The chemical problem at this site is a greasy patch ringed by charge: a binder has to cover nonpolar side chains on a helix and a neighbouring strand while also satisfying the acids and lysines around them. The target is a Spx/MgsR family transcriptional regulator from Sutterella, and the binder is a nanobody. Structures and outcomes alike were computed, not measured: each change in binding reflects how a structure prediction model rated that variant's interface.

Target sequence: MNKIYGIKNCGSVKKALEWFVARDLPFEFHDFRKEGIDPVLLDEWIAKTSCDVLLNRKGLLWRKLDKARREAVCDNPEGMRALMLENPVIIKRPVIVHPDGSVTVGVDEEAWERLAG

Starting nanobody: QVQLQESGGGLVQPGGSLRLSCAASGRDFRLGQNSWFRQAPGKEREFVATALPEFDLTFYADSVQGRFTVSRDNAKNTVYLQMNSLKPEDTAVYYCAILVRTPSGEYETYWGQGTQVTVSS

Numbering runs sequentially along each chain. On the target, L17, V21 and A22 offer a nonpolar helical surface, with K14 and E18 beside them. F27 and F29 lie on a strand, M1 and P26 in loops, and K8, D24 and E28 add charge. In the starting nanobody, CDR2 covered the helix: T50 touched V21, L52 reached L17, V21 and F27, F55 met K8, L17 and F29, L57 lay on K14, and F59 spanned K14, L17, E18 and V21. The backbone of E54 hydrogen-bonded to K8. In CDR3, Y107 contacted M1 and E28. Framework residues F37 and W111 met D24, and F47 met V21 and A22.

## Mutant 1

The first mutant carried four substitutions: T50A, L52P and F59I in CDR2, and Y107G in CDR3. Under this set, the interface with the target was predicted to become far weaker, so the starting design remained the best design so far. The old side chains had covered V21 (T50), the L17, V21 and F27 surface (L52), the helix from K14 to V21 (F59), and M1 with E28 (Y107). The model could not place the mutant with confidence, so no new contacts can be read. A likely reason is lost bulk, since alanine and glycine leave little side chain to cover the target, but the four changes were not separated.

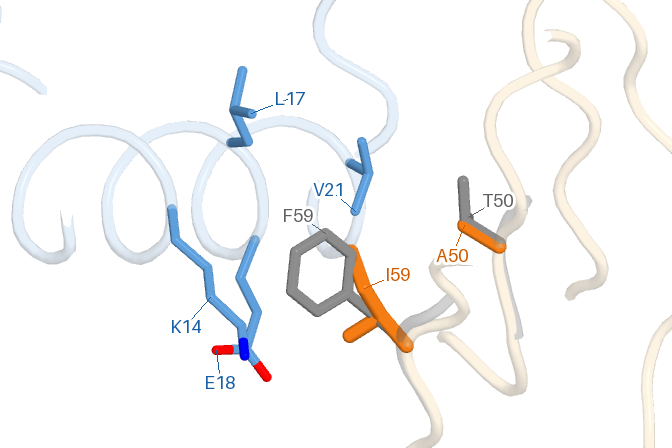
Close-up of F59I and T50A, with the variant laid onto the earlier design's pose: old side chains gray, new ones orange, and target residues K14, L17, E18 and V21 blue. In every panel, a dashed line is a polar contact in that particular model; the text follows the consensus of the predictions, so the two can differ.

## Mutant 2

Next came F55L and L57M in CDR2 with L99F and T109Q in CDR3. Versus the best design so far, this mutant was predicted to bind better, and all four substitutions were carried forward. L55 gave up the contacts of F55 with K8's side chain and L17 but stayed on F29, while its backbone hydrogen-bonded to K8. M57 extended from K14 alone to K8, K14 and L17. F99 lay against D24 and P26, where L99 had only grazed P26, and Q109 hydrogen-bonded to D24, which T109 had merely approached. Elsewhere, L52 lost L17 and F59 lost K14. The gain may come from fuller nonpolar cover plus a polar partner for D24, though no single substitution can claim it.

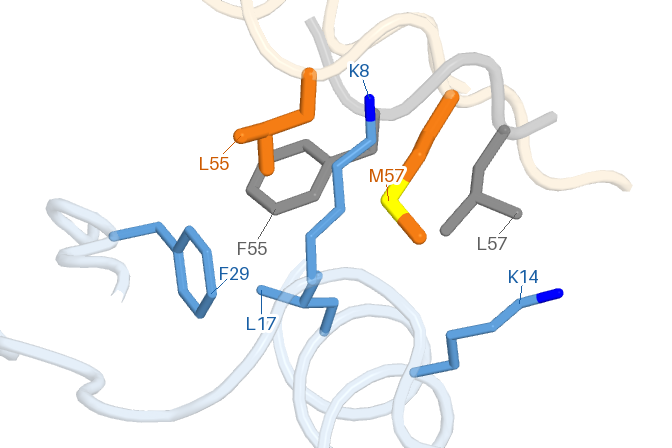
Close-up of F55L and L57M with target residues K8, K14, L17 and F29.

## Mutant 3

D56R and F59I in CDR2 were combined with F99S and Q109L in CDR3. Now, with these four in place, predicted binding to the target got much worse, and the best design so far was kept. D56 had made only slight contact with K8, whereas F59 covered L17, E18 and V21, F99 lay on D24 and P26, and Q109 hydrogen-bonded to D24. None of the replacements could be placed reliably. R56 would bring positive charge towards the positive K8, which may have hurt, but the other three changes also touched working contacts.

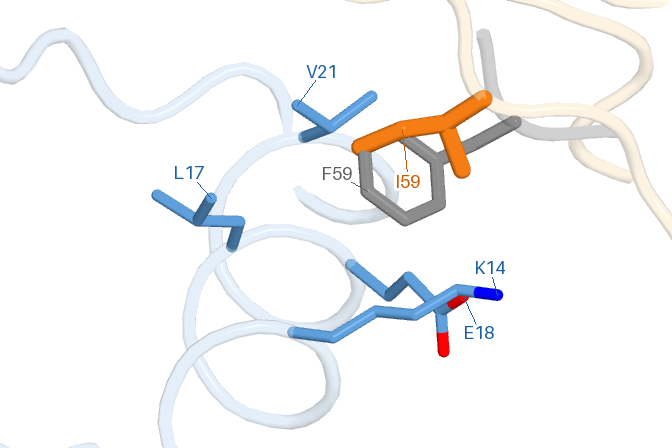
Close-up of F59I with target residues K14, L17, E18 and V21.

## Mutant 4

This mutant paired L55F in CDR2 with Q109L in CDR3. It seems that the pair, when placed in the best design so far, was highly unfavorable to predicted binding, so neither was kept. L55 had rested on F29 with its backbone hydrogen-bonded to K8, and Q109 had hydrogen-bonded to D24. The model gave no trustworthy placement for the mutant. Leucine has no polar group in its side chain to offer D24, which probably contributed. F55 was the residue in the starting design, so phenylalanine there is not impossible in itself.

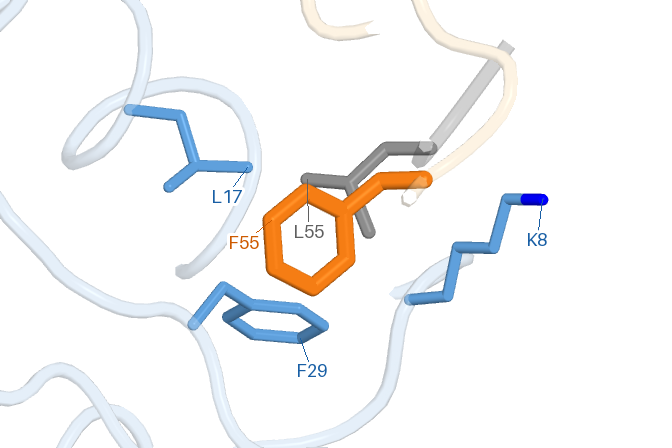
Close-up of L55F with target residues K8, L17 and F29.

## Mutant 5

Four nonpolar or aromatic residues were exchanged for relatives: L52M, L55V and F59L in CDR2, and F99Y in CDR3. What this set did, basically, was reduce predicted binding by a large margin, and the best design so far stood. The original residues had covered V21 and F27 (L52), F29 (L55), L17, E18 and V21 (F59), and D24 with P26 (F99). The new arrangement was too uncertain to interpret. The substitutions are mild on paper, and the contacts do not explain why the combination fared so badly.

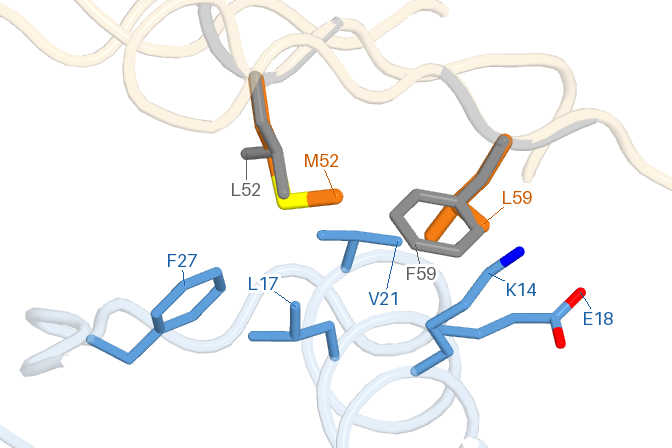
Close-up of F59L and L52M, with the variant laid onto the earlier design's pose, and target residues K14, L17, E18, V21 and F27.

## Mutant 6

The substitutions were D56E and F59P in CDR2, with F99V and Y107W in CDR3. Predicted engagement of the target by this variant waned sharply, and nothing was carried forward. D56 had only brushed K8, and Y107 was on M1. F59 and F99 held broader surfaces: L17, E18 and V21 for the first, D24 and P26 for the second. No dependable pose emerged for the replacements. Proline and valine are both smaller than phenylalanine, so reduced cover is a plausible cause. The tryptophan was not tested apart from them.

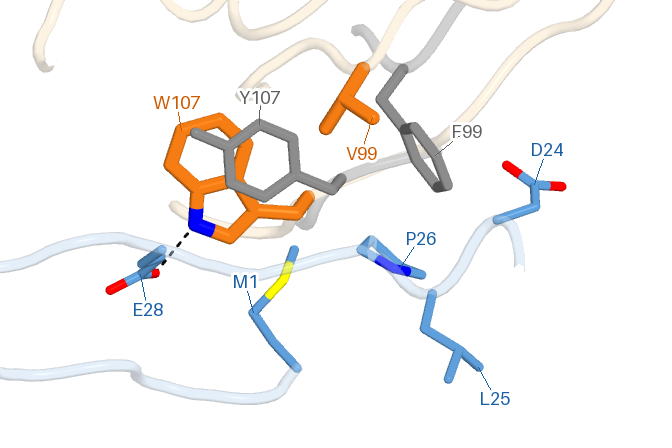
Close-up of Y107W and F99V with target residues M1, D24, L25, P26 and E28.

## Mutant 7

Q33F in CDR1 joined T50Y and F59Y in CDR2 and R101N in CDR3. Under these four substitutions, the interface was predicted to become far weaker, leaving the best design so far in place. Q33 had lain near V21, L25 and F27 with little contact, T50 had touched V21, and F59 had covered L17, E18 and V21. R101 had formed a salt bridge with E28. The model could not settle the new interface. Asparagine is uncharged and cannot replace that salt bridge, a likely part of the loss, but the aromatic changes came with it.

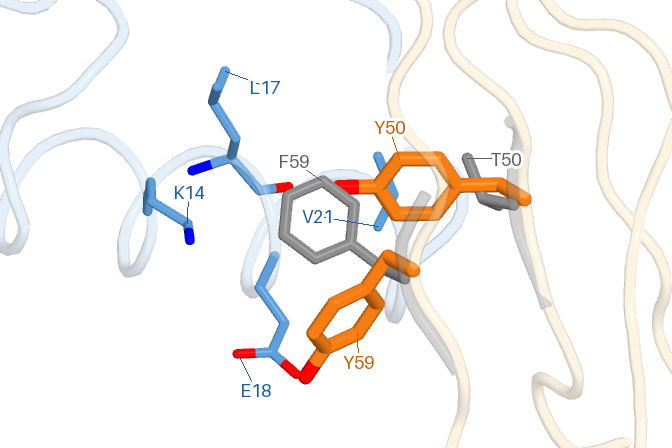
Close-up of F59Y and T50Y, with the variant laid onto the earlier design's pose, and target residues K14, L17, E18 and V21.

## Mutant 8

Only CDR3 changed here, through F99L and Y107F. Versus the best design so far, this mutant was predicted to bind about equally well, and the earlier design was retained. L99 kept its contact with P26 but gave up D24, while F107 stayed on M1 just as Y107 had. Leucine and phenylalanine are both nonpolar, which probably suits P26. The unchanged contact at 107 suggests that the tyrosine hydroxyl was contributing little there.

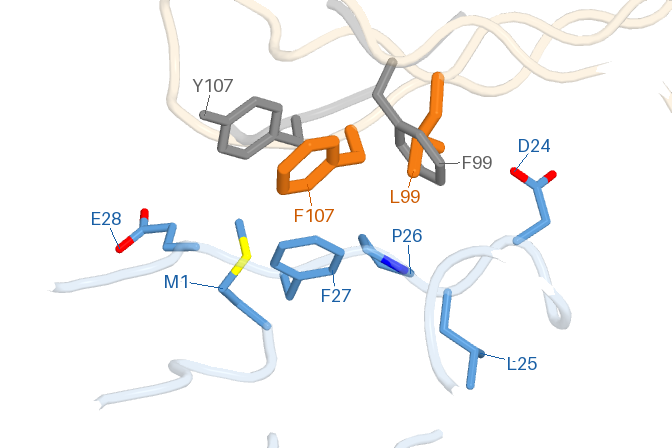
Close-up of Y107F and F99L with target residues M1, D24, L25, P26, F27 and E28.

## Mutant 9

G32L in CDR1 was combined with Y107H in CDR3. Now, with this pair, predicted binding to the target got better, and both substitutions entered the best design so far. G32 had no lasting contact with the target, and L32 did little more than approach E28. At 107 the change was clearer: Y107 had met M1, while H107 met M1 and E28 and hydrogen-bonded to E28. L52 lost V21 but kept F27. A polar histidine partner for acidic E28 is the more visible explanation, although L32 was not tested alone.

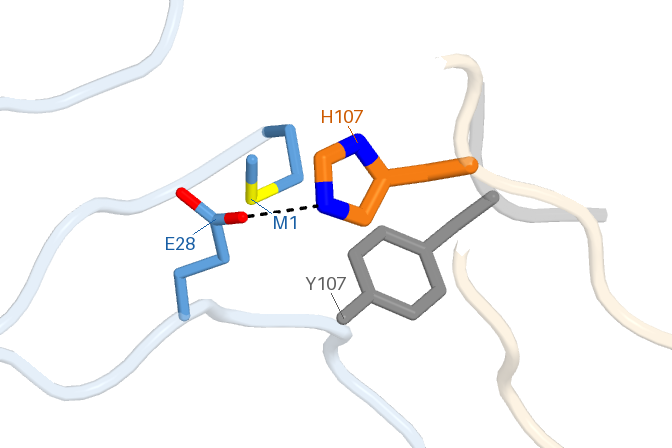
Close-up of Y107H with target residues M1 and E28.

## Mutant 10

The substitutions were L32Q in CDR1, L55Y and D56E in CDR2, and F99P in CDR3. It seems that this set, when placed in the best design so far, was strongly unfavorable to predicted binding, so it was dropped. L32 and D56 had been minor contributors, near E28 and K8 respectively. L55 held F29 and, through its backbone, K8, and F99 now lay on M1 and P26. The replacements had no reliable placement. Proline offers less nonpolar surface than phenylalanine, which may have weakened the cover over M1 and P26.

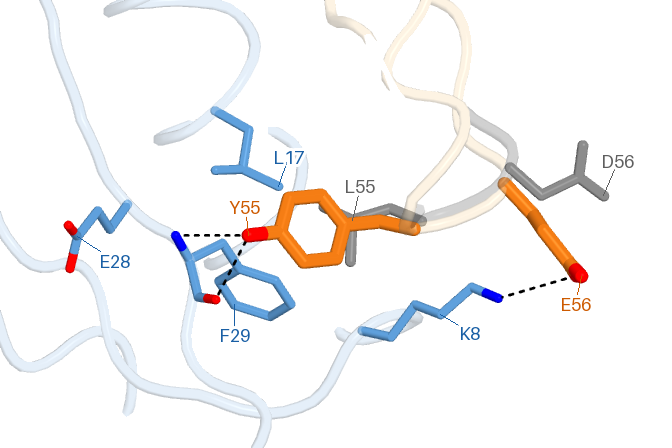
Close-up of L55Y and D56E with target residues K8, L17, E28 and F29.

## Mutant 11

L32R in CDR1, L52F and F59A in CDR2, and F99I in CDR3 were introduced together. What they did, basically, was cut predicted binding heavily, and the best design so far was unchanged. L32 had been close to E28, L52 on F27, F59 on L17, E18 and V21, and F99 on M1 and P26. Their successors could not be located with confidence. F59A removes most of a large aromatic side chain, probably exposing part of the nonpolar helix, but its share of the loss is unknown.

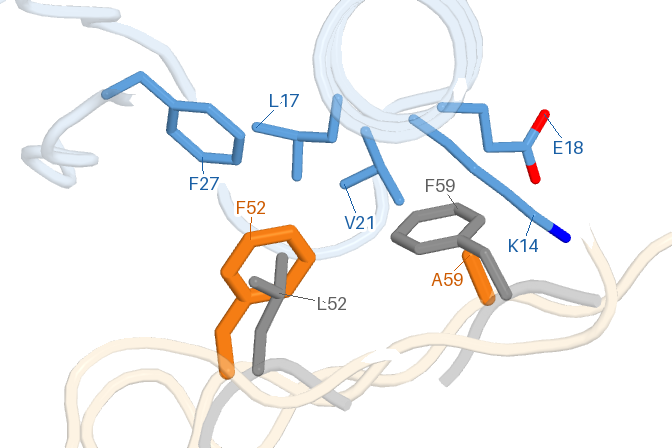
Close-up of L52F and F59A with target residues K14, L17, E18, V21 and F27.

## Mutant 12

This mutant had L52V, D56S and F59Y in CDR2 and R101E in CDR3. Predicted engagement of the target by the variant waned severely, and none of the four was kept. L52 had covered F27, D56 had made marginal contact with K8, and F59 had lain on L17, E18 and V21. R101 was paired with E28 in a salt bridge. The mutant's own contacts could not be established. R101E would set one acid against another, E28, where there had been opposite charges, a probable penalty.

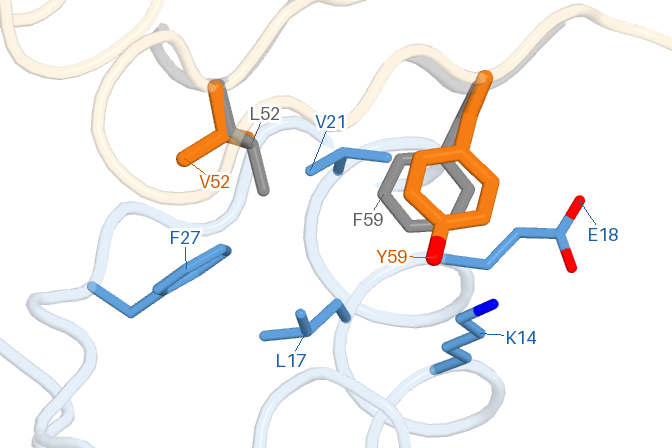
Close-up of F59Y and L52V, with the variant laid onto the earlier design's pose, and target residues K14, L17, E18, V21 and F27.

## Mutant 13

L52F, D56G and F59Q in CDR2 came with F99D in CDR3. Under this combination, the interface was predicted to become much weaker, and the best design so far carried on. L52 had met F27, D56 had touched K8 lightly, F59 had covered L17, E18 and V21, and F99 had covered M1 and P26. The new interface was left unresolved. F59Q and F99D put polar or charged groups where nonpolar ones had met nonpolar target residues, a poor chemical match that may explain much of the drop.

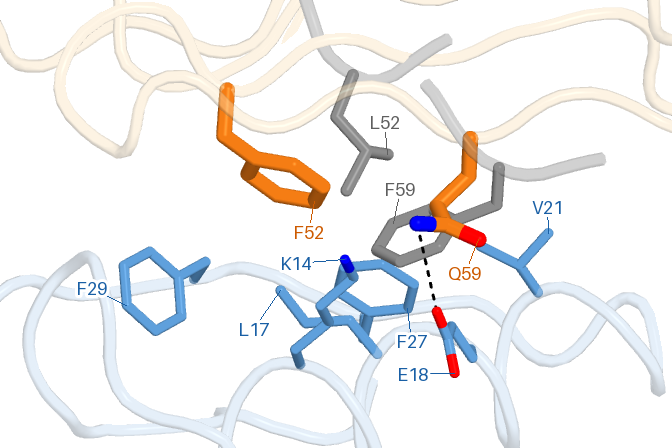
Close-up of F59Q and L52F with target residues K14, L17, E18, V21, F27 and F29.

## Mutant 14

L52I and L55Y in CDR2 were joined by R101K and H107F in CDR3. Versus the best design so far, this mutant was predicted to bind worse, and it was set aside. This time the contacts were readable. I52 stayed on F27, and K101 preserved the salt bridge with E28. Y55 kept F29 and the backbone hydrogen bond to K8, then added D31 and K34, with hydrogen bonds to E35 and the backbone of D31. Q33 also gained a hydrogen bond to the backbone of F27. F107 remained on M1 and E28 but lost H107's hydrogen bond to E28. The added contacts do not explain the decline; one possible cost is the binder's E54 coming near the target's E35, since like charges repel.

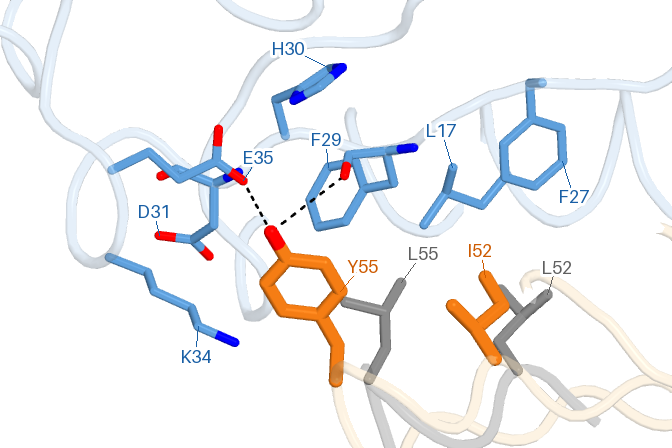
Close-up of L55Y and L52I with target residues L17, F27, F29, H30, D31, K34 and E35.

## Mutant 15

The next four were L55F and F59M in CDR2, and F99S and H107Y in CDR3. Now, with these substitutions, predicted binding got far worse, and the best design so far was retained. F55 kept F29 and its backbone hydrogen bond to K8, and added D31. M59 covered K14, L17 and E18 but missed V21. S99 had no lasting contact, whereas F99 had met M1 and P26. Y107 kept M1 and gained P26, but lost E28, and M57 lost K14. Small, polar serine probably could not replace the nonpolar cover of F99, though it was one change among four.

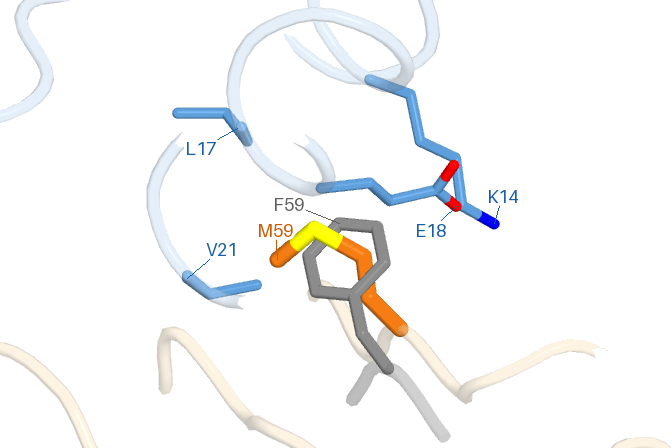
Close-up of F59M with target residues K14, L17, E18 and V21.

## Mutant 16

D56W in CDR2 was paired with F99M in CDR3. It seems that the pair, when placed in the best design so far, was roughly inconsequential for predicted binding, and it was not carried forward. W56 made the same slight contact with K8 as D56 had, despite its size. M99 held P26 but let go of M1. Methionine is still nonpolar, which may be why it served about as well as phenylalanine here.

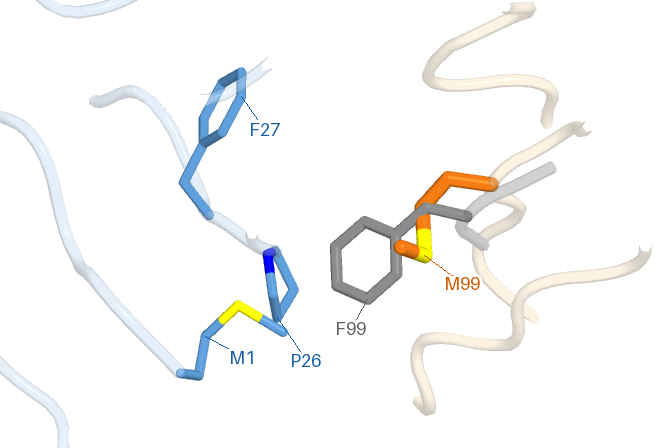
Close-up of F99M with target residues M1, P26 and F27.

## Mutant 17

T50F, M57Q and F59R in CDR2 were combined with Q109N in CDR3. What this set did, basically, was reduce predicted binding drastically, so the best design so far persisted. T50 had touched V21, M57 had spread over K8, K14 and L17, F59 had lain on L17, E18 and V21, and Q109 had hydrogen-bonded to D24. No replacement could be positioned dependably. F59R would bring a charge to nonpolar L17 and V21, a likely mismatch, even with acidic E18 nearby.

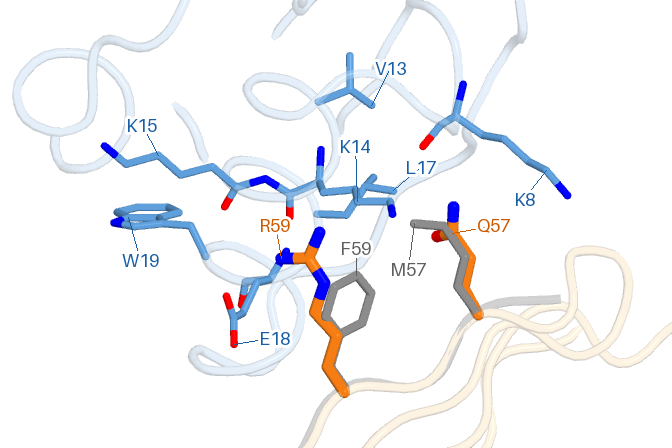
Close-up of F59R and M57Q, with the variant laid onto the earlier design's pose, and target residues K8, V13, K14, K15, L17, E18 and W19.

## Mutant 18

Q33F in CDR1, P53I and D56S in CDR2, and Q109K in CDR3 were made together. Predicted engagement of the target by this variant intensified, and all four became part of the best design so far. F33 settled on F27, where Q33 had made only loose contact with V21, P26 and F27. K109 replaced the hydrogen bond to D24 with a salt bridge. I53, like P53, had no steady contact, and S56 stayed marginal near K8. H107 lost its hydrogen bond to E28. The aromatic contact and the opposite charge facing D24 are the likeliest sources of the gain, but they were not separated.

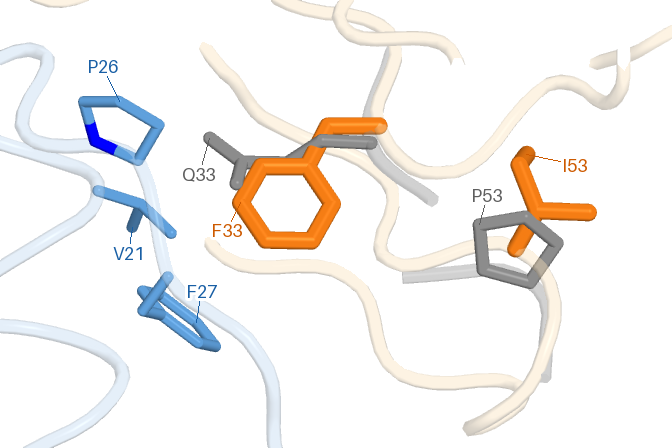
Close-up of Q33F and P53I with target residues V21, P26 and F27.

## Mutant 19

F33K in CDR1 was tested with F59M in CDR2. Under this pair, the interface was predicted to become far weaker, and neither substitution was adopted. K33 had only light contact with V21, D24, L25 and F27, in place of F33's firmer hold on F27. M59 met L17, E18 and V21, the same residues as F59. Charged lysine is a poorer match than phenylalanine for nonpolar F27, a probable factor, but the contacts alone cannot clear F59M of blame.

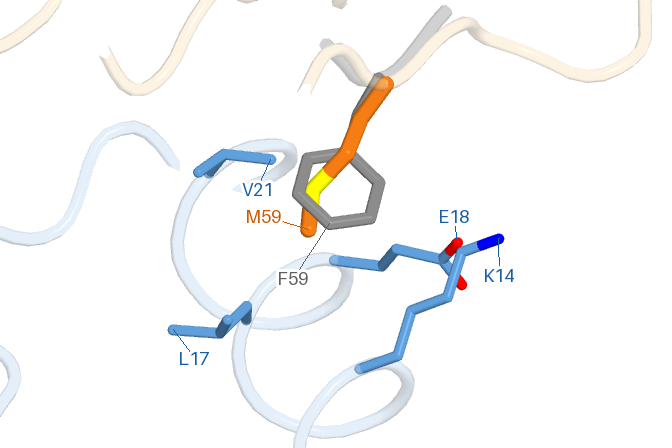
Close-up of F59M with target residues K14, L17, E18 and V21.

## The final design

The best design overall was mutant 18, predicted to bind far better than the starting nanobody. It differs from the start by G32L, Q33F, P53I, F55L, D56S, L57M, L99F, Y107H and T109K.

Final nanobody: QVQLQESGGGLVQPGGSLRLSCAASGRDFRLLFNSWFRQAPGKEREFVATALIELSMTFYADSVQGRFTVSRDNAKNTVYLQMNSLKPEDTAVYYCAIFVRTPSGEHEKYWGQGTQVTVSS

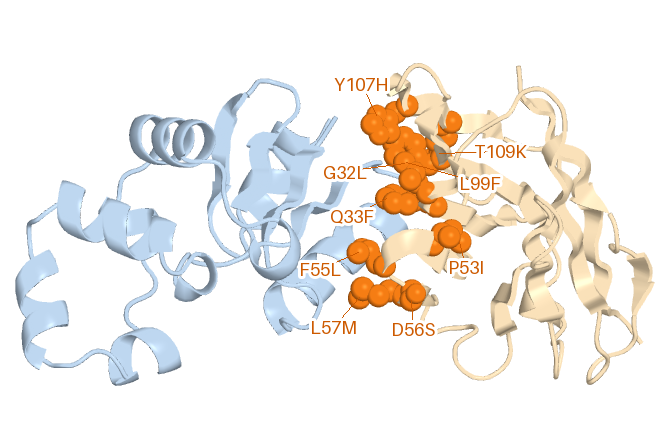
The whole final complex, with the target pale blue, the binder pale orange, and the side chains that differ from the start shown as orange spheres.

## What this target wants from a binder

The predictions favor a nonpolar CDR2 surface over the target's helix and strand. F59, on L17, E18 and V21, is the position to leave alone: every mutant that changed it was predicted to be far worse, whether the newcomer was aliphatic, aromatic, polar or charged. Each had companions, so the evidence is consistent but not isolated. L52, on L17 and F27, also never gained from replacement. L55 on F29 and M57 across K8, K14 and L17 belong to the best design, and T50 beside V21 did not profit from smaller or larger residues.

At 99, the predictions favor a nonpolar side chain near M1 and P26. Phenylalanine, leucine and methionine all appeared in mutants that held up, while serine, aspartate and proline appeared only in poor ones. So did valine, isoleucine and tyrosine, so being nonpolar may not be enough. At 33, phenylalanine suits F27 in the final design, although Q33F also appeared in a failed combination.

Charge should be answered with its opposite. K109 and the framework's R45 both pair with D24, and R101 pairs with E28; losing or reversing the charge at 101 accompanied large predicted losses. H107 adds contact with M1 and E28. Position 56 looks more permissive, having accepted serine and tryptophan without a predicted penalty in some settings. What to avoid, then, is trimming or polarizing the nonpolar core, placing acids against D24 or E28, and assuming that more contacts mean a better predicted interface.